# Tuning an antibody Fv against streptococcal YaaA

The antibody covers a patch of strands and connecting loops, plus the end of a helix, on the S4 domain-containing protein YaaA from Streptococcus. This surface mixes small hydrophobic side chains with acidic residues and exposed backbone.

Target sequence: MDYKLFDDYITLQSLLKDQGIIQTGGAVKQFLAQHTVLLNGTEENRRGKKLYRGDVIEIPGINTSISISSPSVDEMKEYQKDLIEKERLAKKIKELNKENKKQKTAIRFPGT

Starting Fv: VH: EVTLKESGPALVKPTQTLTLTCTFSGFSLSTGSVVMGWIRQPPGKALEWLANIWGNDNKQYNPSLKNRLTISKDTSKNQVVLTMTNMDPVDTATYYCARRRFGGFDVWGQGTMVTVSS VL: DIQMTQSPSSLSASVGDRVTITCLASEDIGKGLAWYQQKPGKAPKLLIYALKYLQSGVPSRFSGSGSGTDYTLTISSLQPEDFATYYCQQSKNLPATFGGGTKVEIK

Backbone model:
């Protein structure tokens, strides 16, 4: 399996959740107690362990290996474009919520 | 079928540099999670791990030998190369290349005996 | 470095015997243990990885167990092809380190 890391790092817990190996962050403690996880060939038990590009995770009990790789230039450009659009939409939703609150407040408080 | 084969000199003089090549088939080292390693075994003695190289070109060395070892790969030739400098008679051993998965070395070459003698 | 102490260094056994080989680690290695079989003039053969998982093609009479620092390879009913030297290897940390071996001989 290959995980393309767009941010500076991903935690072990977040990687396991992203890959569908655990369903919630709450399941991670039990998973790490029951399963061997190897980071670059050595055992790793810390759910908050930061993982970087070039790291490899191996989980023998589920026959799974995850290589953390760099996105291509084109993939990074598309990621950044999507991030800008997400921020634009978030700003628009915030403005719409502010307008709804303003109209609701004007109805309830006509002079305070 | 996965196969590995070591090649290199059978006899090396003290102080010389040893170069060993592992030629493999049945898998690719272009996948970042694939790992190849070198392990040696002196006659009648235990196994000693030397180095690993990962498909993403990460390299790991036995700290006791770190200054003497260099591992590299040529993905186009399906080869992994180990270089060991300043050979000594105590380095006389059978040298193995092996694939590593999930903490174990699951496929081994036949080994090549290297004797270090004047 | 994690040191692996293997015992016994040799044993004699008959076909059908239950054989137990022990490895002691110098520190807690969790589930990071592998077992190998080696016959004279041959490369090692992986039997068990990550404490208890059988490598493909390895008979079910082989099993691994243990925790902390104490680990065991068991052969439930020794067969003629099982006369060999056995090694443990810790895979918890680098450098990977091996036990000194246990030679299993015909009684």
């Amino acid at each position: 399996m290959d995980y393309k890391l767009f941010d500076d790092y991903i935690t072990l817990q977040s990687l396991l959740k992203d890959q569908g190996i655990i369903q919630t962050g709450g399941a991670v403690k039990q998973f790490l107690a029951q399963h061997t996880v190897l980071l670059n060939g050595t055992e790793e038990n810390r759910r908050g362990k930061k993982l970087y590009r070039g790291d490899v995770i191996e989980i023998p009990g589920i026959n799974t290996s995850i290589s953390i790789s760099s996105p291509s230039v084109d993939e990074m450009k598309e990621y950044q474009k999507d991030l800008i659009e997400k921020e634009r939409l978030a700003k628009k939703i915030k403005e719409l919520n502010k307008e709804n609150k303003k109209q609701k407040t004007a109805i309830r408080f006509p002079g305070t | 079928e996965v196969t590995l084969k070591e090649s290199g000199p059978a006899l090396v003089k003290p102080t010389q540099t040893l170069t060993l090549t592992c030629t493999f088939s049945g898998f690719s080292l272009s996948t970042g999670s694939v790992v190849m390693g070198w392990i040696r075994q002196p006659p009648g003695k235990a196994l000693e791990w030397l180095a690993n190289i990962w498909g993403n070109d990460n390299k790991q060395y036995n700290p006791s030998l770190k200054n003497r070892l260099t591992i590299s790969k040529d993905t186009s030739k399906n080869q992994v190369v180990l270089t060991m400098t300043n050979m000594d008679p105590v380095d006389t051993a059978t040298y193995y290349c092996a694939r590593r998965r999930f903490g174990g070395f699951d496929v081994w070459g036949q080994g090549t005996m290297v004797t270090v003698s004047s | 470095d994690i040191q692996m102490t293997q015992s016994p260094s040799s044993l004699s056994a008959s076909v059908g015997d239950r054989v137990t080989i022990t490895c002691l680690a110098s520190e807690d290695i969790g589930k990071g243990l592998a077992w190998y079989q080696q016959k004279p003039g041959k490369a090692p053969k992986l039997l068990i990885y990550a404490l208890k998982y059988l490598q493909s093609g390895v008979p079910s009479r082989f099993s691994g167990s243990g925790s902390g620092t104490d680990y065991t390879l068991t052969i439930s009913s020794l067969q003629p092809e099982d006369f060999a030297t056995y090694y443990c290897q810790q895979s918890k940390n680098l450098p990977a380190t091996f036990g000194g071996g246990t030679k299993v001989e015909i009684k």

Antibody residues are marked HC (heavy chain) or LC (light chain), and unmarked residues belong to the target. Numbering is sequential along each chain. All the structures and outcomes here are computational predictions of the interface, not measurements. Each mutant is built on and compared with the current lead, initially the starting Fv.

## 1. HC F102R

HC F102R, in CDR-H3, is predicted to be tolerated, with no gain to carry forward. The phenylalanine lies against target Glu58, Ile59, Pro60, Asn63 and Thr64. Arginine keeps the Pro60 contact and a backbone hydrogen bond to Glu58, and its new hydrogen bond to Asn63 may offset the lost packing.

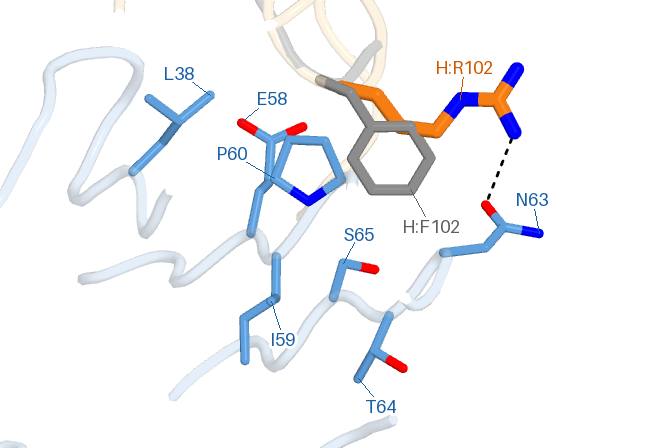
HC F102R, with the old side chain gray, the new one orange and target residues, including Glu58, Pro60 and Asn63, blue. These views use one predicted model apiece and draw its polar contacts as dashes; the text goes by what most predictions agree on, which may be fewer bonds.

## 2. HC R100D

HC R100D, also in CDR-H3, is expected to hurt. Arginine forms a salt bridge with target Glu58 and a hydrogen bond to the Gly41 backbone. Aspartate holds no lasting contact, and its negative charge probably sits poorly near Glu58.

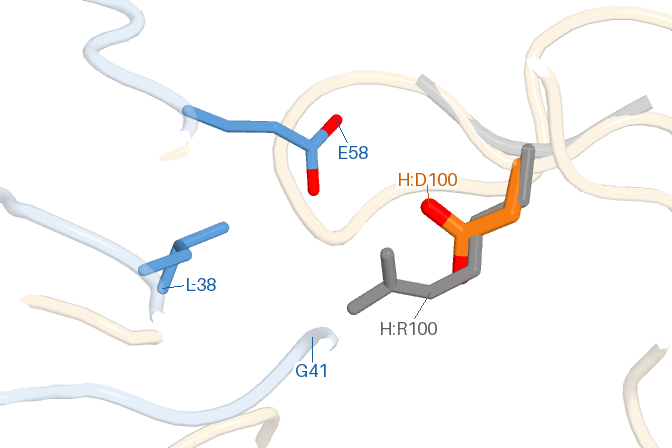
HC R100D beside target Leu38, Gly41 and Glu58.

## 3. HC R100Q and LC K92R

With HC R100Q and LC K92R together, predicted affinity is about unchanged, and neither is kept. Glutamine loses the bonds to Gly41 and Glu58, while LC Arg92 in CDR-L3 adds a salt bridge to Glu43, which lysine only rests against. The gain may balance the loss, though neither substitution is tested alone.

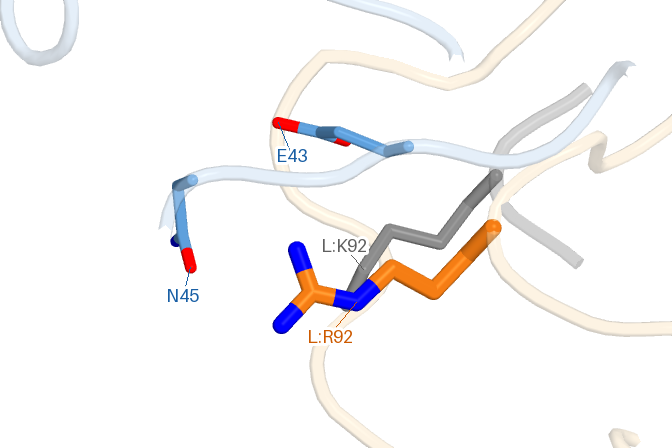
LC K92R beside target Glu43 and Asn45.

## 4. HC S33T

HC S33T, in CDR-H1, is predicted to improve binding, and this mutant becomes the current lead. Serine only grazes the target's strands, whereas threonine settles against Val56, Ser65, Ile66 and Ser67. Its extra methyl group plausibly fills a small gap while the hydroxyl is retained.

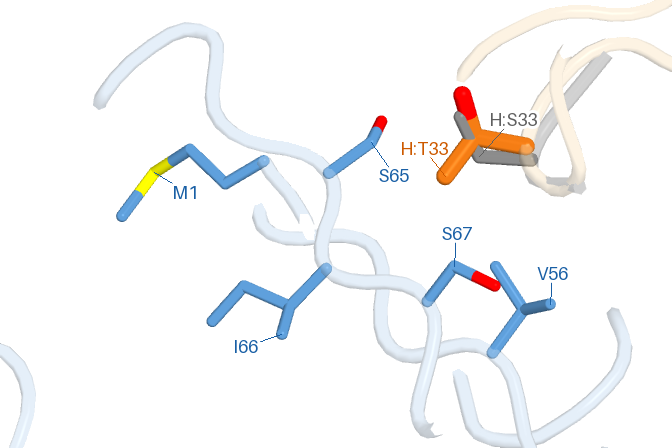
HC S33T with target Val56, Ser65, Ile66 and Ser67.

## 5. HC G32H and HC W54S

Combining HC G32H and HC W54S makes the modelled interaction much weaker. HC Trp54 in CDR-H2 covers Asn40, Gly41 and Val56, but serine scarcely reaches Val56. The CDR-H1 histidine, like the glycine it replaces, makes only glancing contact. Losing the broad indole ring is the likelier cause, although the histidine could contribute.

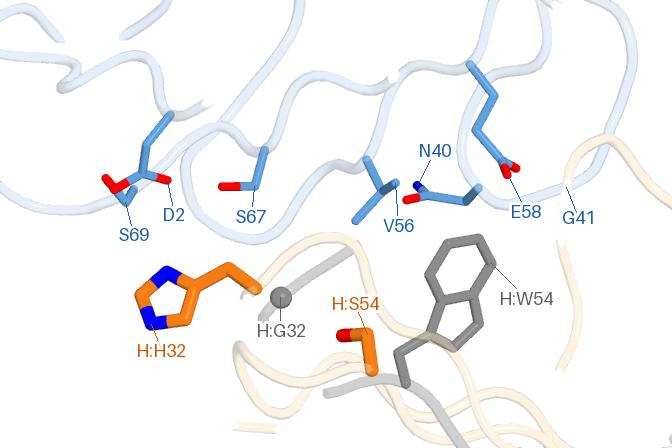
HC W54S and HC G32H with target Asp2, Asn40, Gly41, Val56 and Ser67.

## 6. LC N93Q

LC N93Q, in CDR-L3, makes no clear difference to predicted binding, so the current lead stands. Either amide only skims Thr42, and the added length finds no new partner.

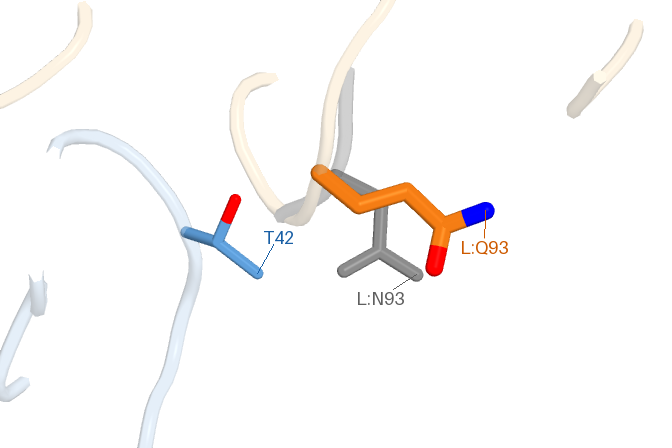
LC N93Q near target Thr42.

## 7. LC L94P

LC L94P is predicted to be damaging. This CDR-L3 leucine merely brushes Asn40 and Thr42, and proline still brushes Thr42, so direct contacts explain little. HC Trp54 also loses its contact with Gly41, suggesting that proline's constrained backbone or different shape disturbs the neighbouring loops.

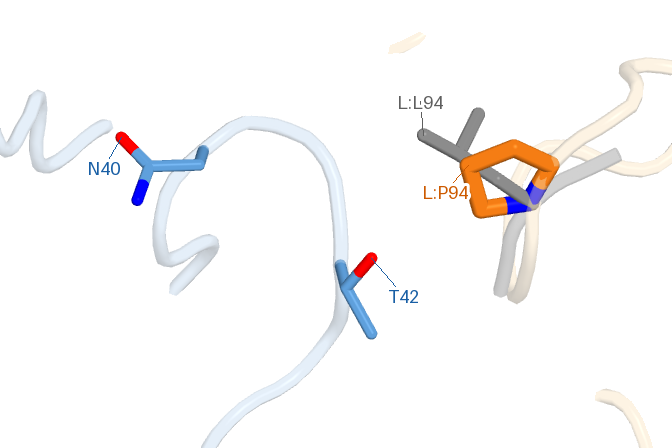
LC L94P near target Asn40 and Thr42.

## 8. LC K31H

The modelled interaction holds steady with LC K31H, which is not adopted. In the current lead, this CDR-L1 lysine hydrogen-bonds to the Gln34 backbone. Histidine instead bonds to Thr36 and, through its own backbone, to Glu43, apparently an even trade.

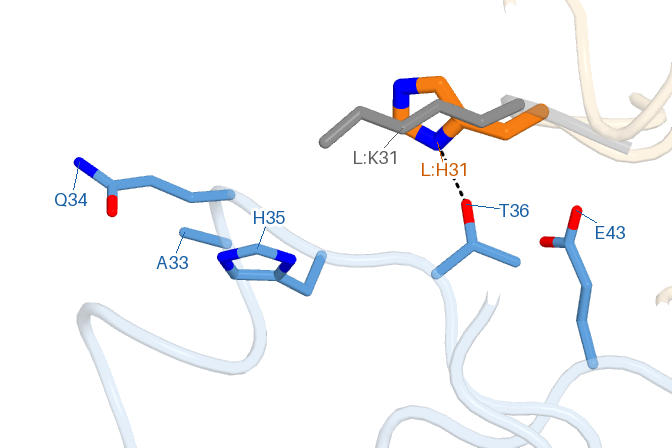
LC K31H with target Gln34, Thr36 and Glu43.

## 9. HC N58R and LC N93Q

Predicted affinity increases with HC N58R plus LC N93Q, and both join the current lead. In CDR-H2, arginine preserves asparagine's hydrogen bond to the Gly54 backbone, adds packing and a hydrogen bond with Asn40, and forms a salt bridge with Asp55. LC Gln93 stays at the margin near Gly41 and Thr42. Since it is neutral alone in mutant 6, the arginine probably supplies the gain.

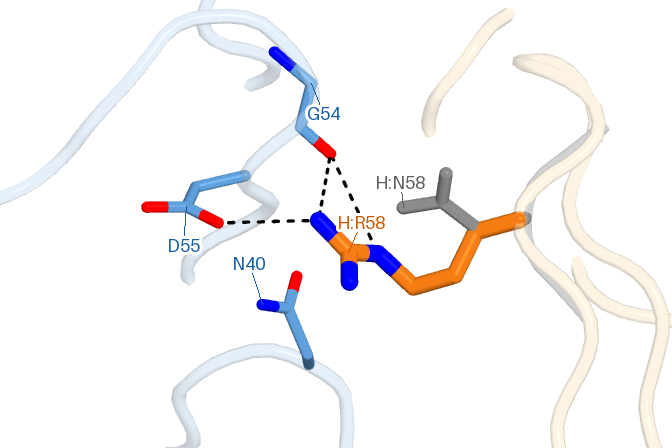
HC N58R with target Asn40, Gly54 and Asp55.

## 10. LC K31R

LC K31R is predicted to be tolerated but no better, so lysine stays. Arginine keeps the hydrogen bond to the Gln34 backbone, reaches the Ala33 backbone too, and leans against Gln34. These additions may be too exposed to water to count for much.

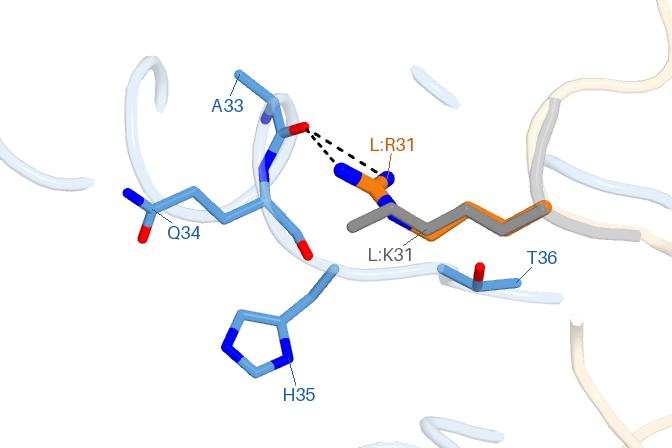
LC K31R beside target Ala33 and Gln34.

## 11. HC R100F

HC R100F is predicted to impair binding. The ring rests against Gly41 but can reproduce neither arginine's hydrogen bond there nor its salt bridge with Glu58, and several LC contacts rearrange. Bulk appears to be a poor replacement for these polar interactions.

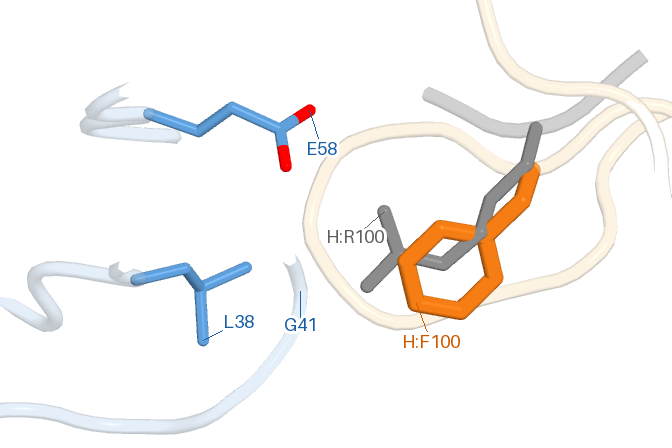
HC R100F beside target Leu38, Gly41 and Glu58.

## 12. LC S91A

LC S91A, in CDR-L3, is expected neither to help nor to hurt, and is left out. Serine and alanine both make only faint contact with Leu38 and Gly41, so the hydroxyl seems dispensable.

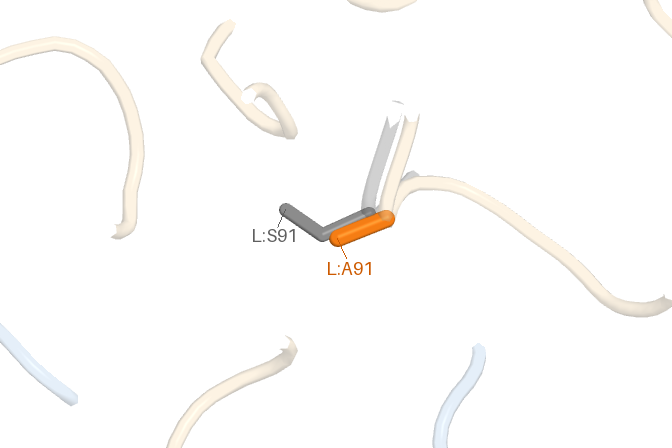
LC S91A, with no target residue close enough to be drawn.

## 13. HC F102S

Predicted affinity decreases with HC F102S. The backbone hydrogen bond to Glu58 and the Pro60 contact survive, but packing against Glu58, Ile59, Asn63 and Thr64 disappears. Arginine gives up the same packing in mutant 1, so serine may fare worse because it is shorter and makes no compensating bond to Asn63.

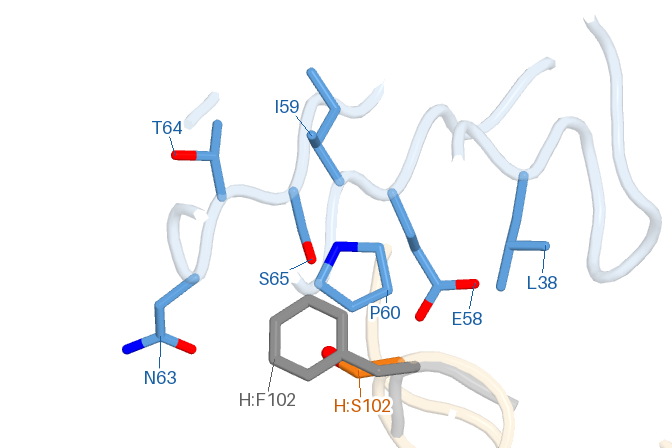
HC F102S with target Glu58, Ile59, Pro60, Asn63 and Thr64.

## 14. HC G103H

HC G103H, in CDR-H3, is expected to hurt badly. Histidine presses against Leu38, which glycine hardly reaches, and a backbone hydrogen bond with Glu43 shifts from LC Lys92 to LC Lys31. These contacts do not explain so large a drop. The ring may crowd the interface, or the loop may need a conformation that favors glycine.

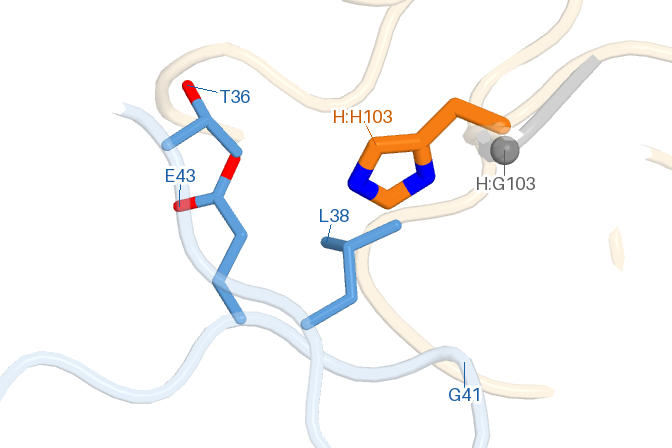
HC G103H with target Thr36, Leu38, Gly41 and Glu43.

## 15. HC R58Q

HC R58Q leaves predicted binding about level, and the current lead keeps arginine. Glutamine loses the Asp55 salt bridge but retains the interactions with Asn40 and Gly54. The gain in mutant 9 may therefore owe more to reaching Asn40 than to positive charge.

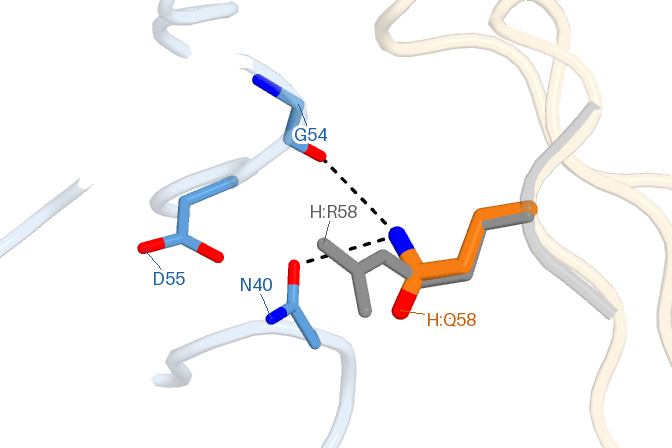
HC R58Q with target Asn40, Gly54 and Asp55.

## 16. HC R58E and HC F102Y

Together, HC R58E and HC F102Y are predicted to be severely damaging. HC Glu58 loses the hold on Asn40, Gly54 and Asp55. HC Tyr102 retains most of phenylalanine's packing and adds hydrogen bonds to the Asn63 and Thr64 backbone. That points to the glutamate, perhaps repelled by Asp55, but the pairing leaves tyrosine's own effect unknown.

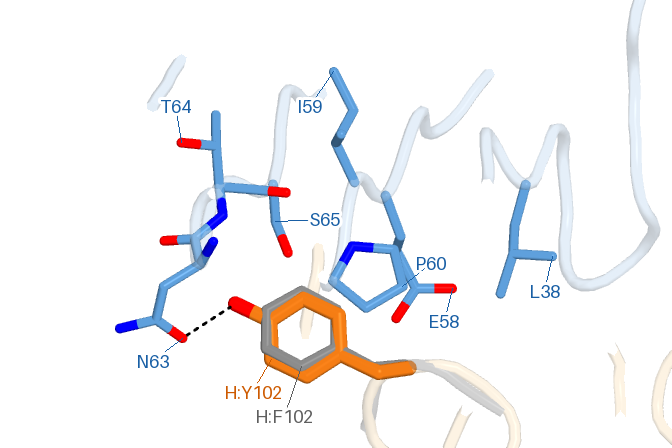
HC F102Y with target Glu58, Pro60, Asn63 and Thr64.

## 17. HC N56Y

With HC N56Y, in CDR-H2, the modelled interaction is about as strong as before, and asparagine stays. Tyrosine gives up the hydrogen bond to the Gly54 backbone, bonds instead to Asp2 and Ser67, and lies against Gly54, Ser67 and Ser69. The wider footprint may simply repay the lost bond.

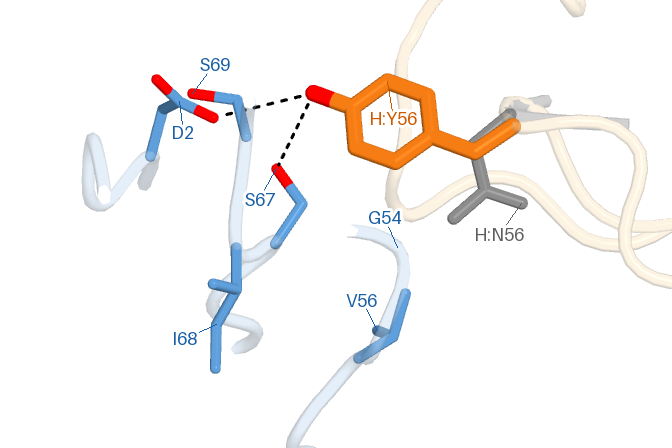
HC N56Y with target Asp2, Gly54, Ser67 and Ser69.

## The final design and what YaaA wants

The best design is mutant 9, carrying HC S33T, HC N58R and LC N93Q. It is predicted to bind better than the starting Fv, with moderate confidence in the modelled interface.

Final Fv: VH: EVTLKESGPALVKPTQTLTLTCTFSGFSLSTGTVVMGWIRQPPGKALEWLANIWGNDRKQYNPSLKNRLTISKDTSKNQVVLTMTNMDPVDTATYYCARRRFGGFDVWGQGTMVTVSS VL: DIQMTQSPSSLSASVGDRVTITCLASEDIGKGLAWYQQKPGKAPKLLIYALKYLQSGVPSRFSGSGSGTDYTLTISSLQPEDFATYYCQQSKQLPATFGGGTKVEIK

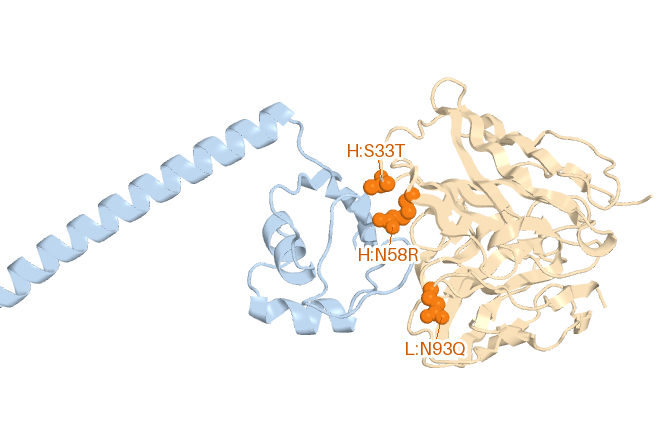
The final complex, with the target pale blue, the binder pale orange and side chains that differ from the start as orange spheres.

The predictions favor an interface carried mainly by the heavy chain. Threonine suits HC 33, against the strands around Val56 and Ser65, and the large aromatic at HC 54 is probably worth keeping. HC 58 does best with a long hydrogen-bond donor, arginine or glutamine, that reaches both Asn40 and Gly54. In CDR-H3, the preferred set is arginine at HC 100 facing target Glu58, phenylalanine or arginine at HC 102 beside Pro60, and glycine at HC 103.

LC 31, LC 91 and LC 93 accept the substitutions tried without a clear predicted benefit. The models argue against aspartate or phenylalanine at HC 100, serine at HC 102, bulk at HC 103, proline at LC 94 and, less certainly, an acidic residue at HC 58 facing Asp55.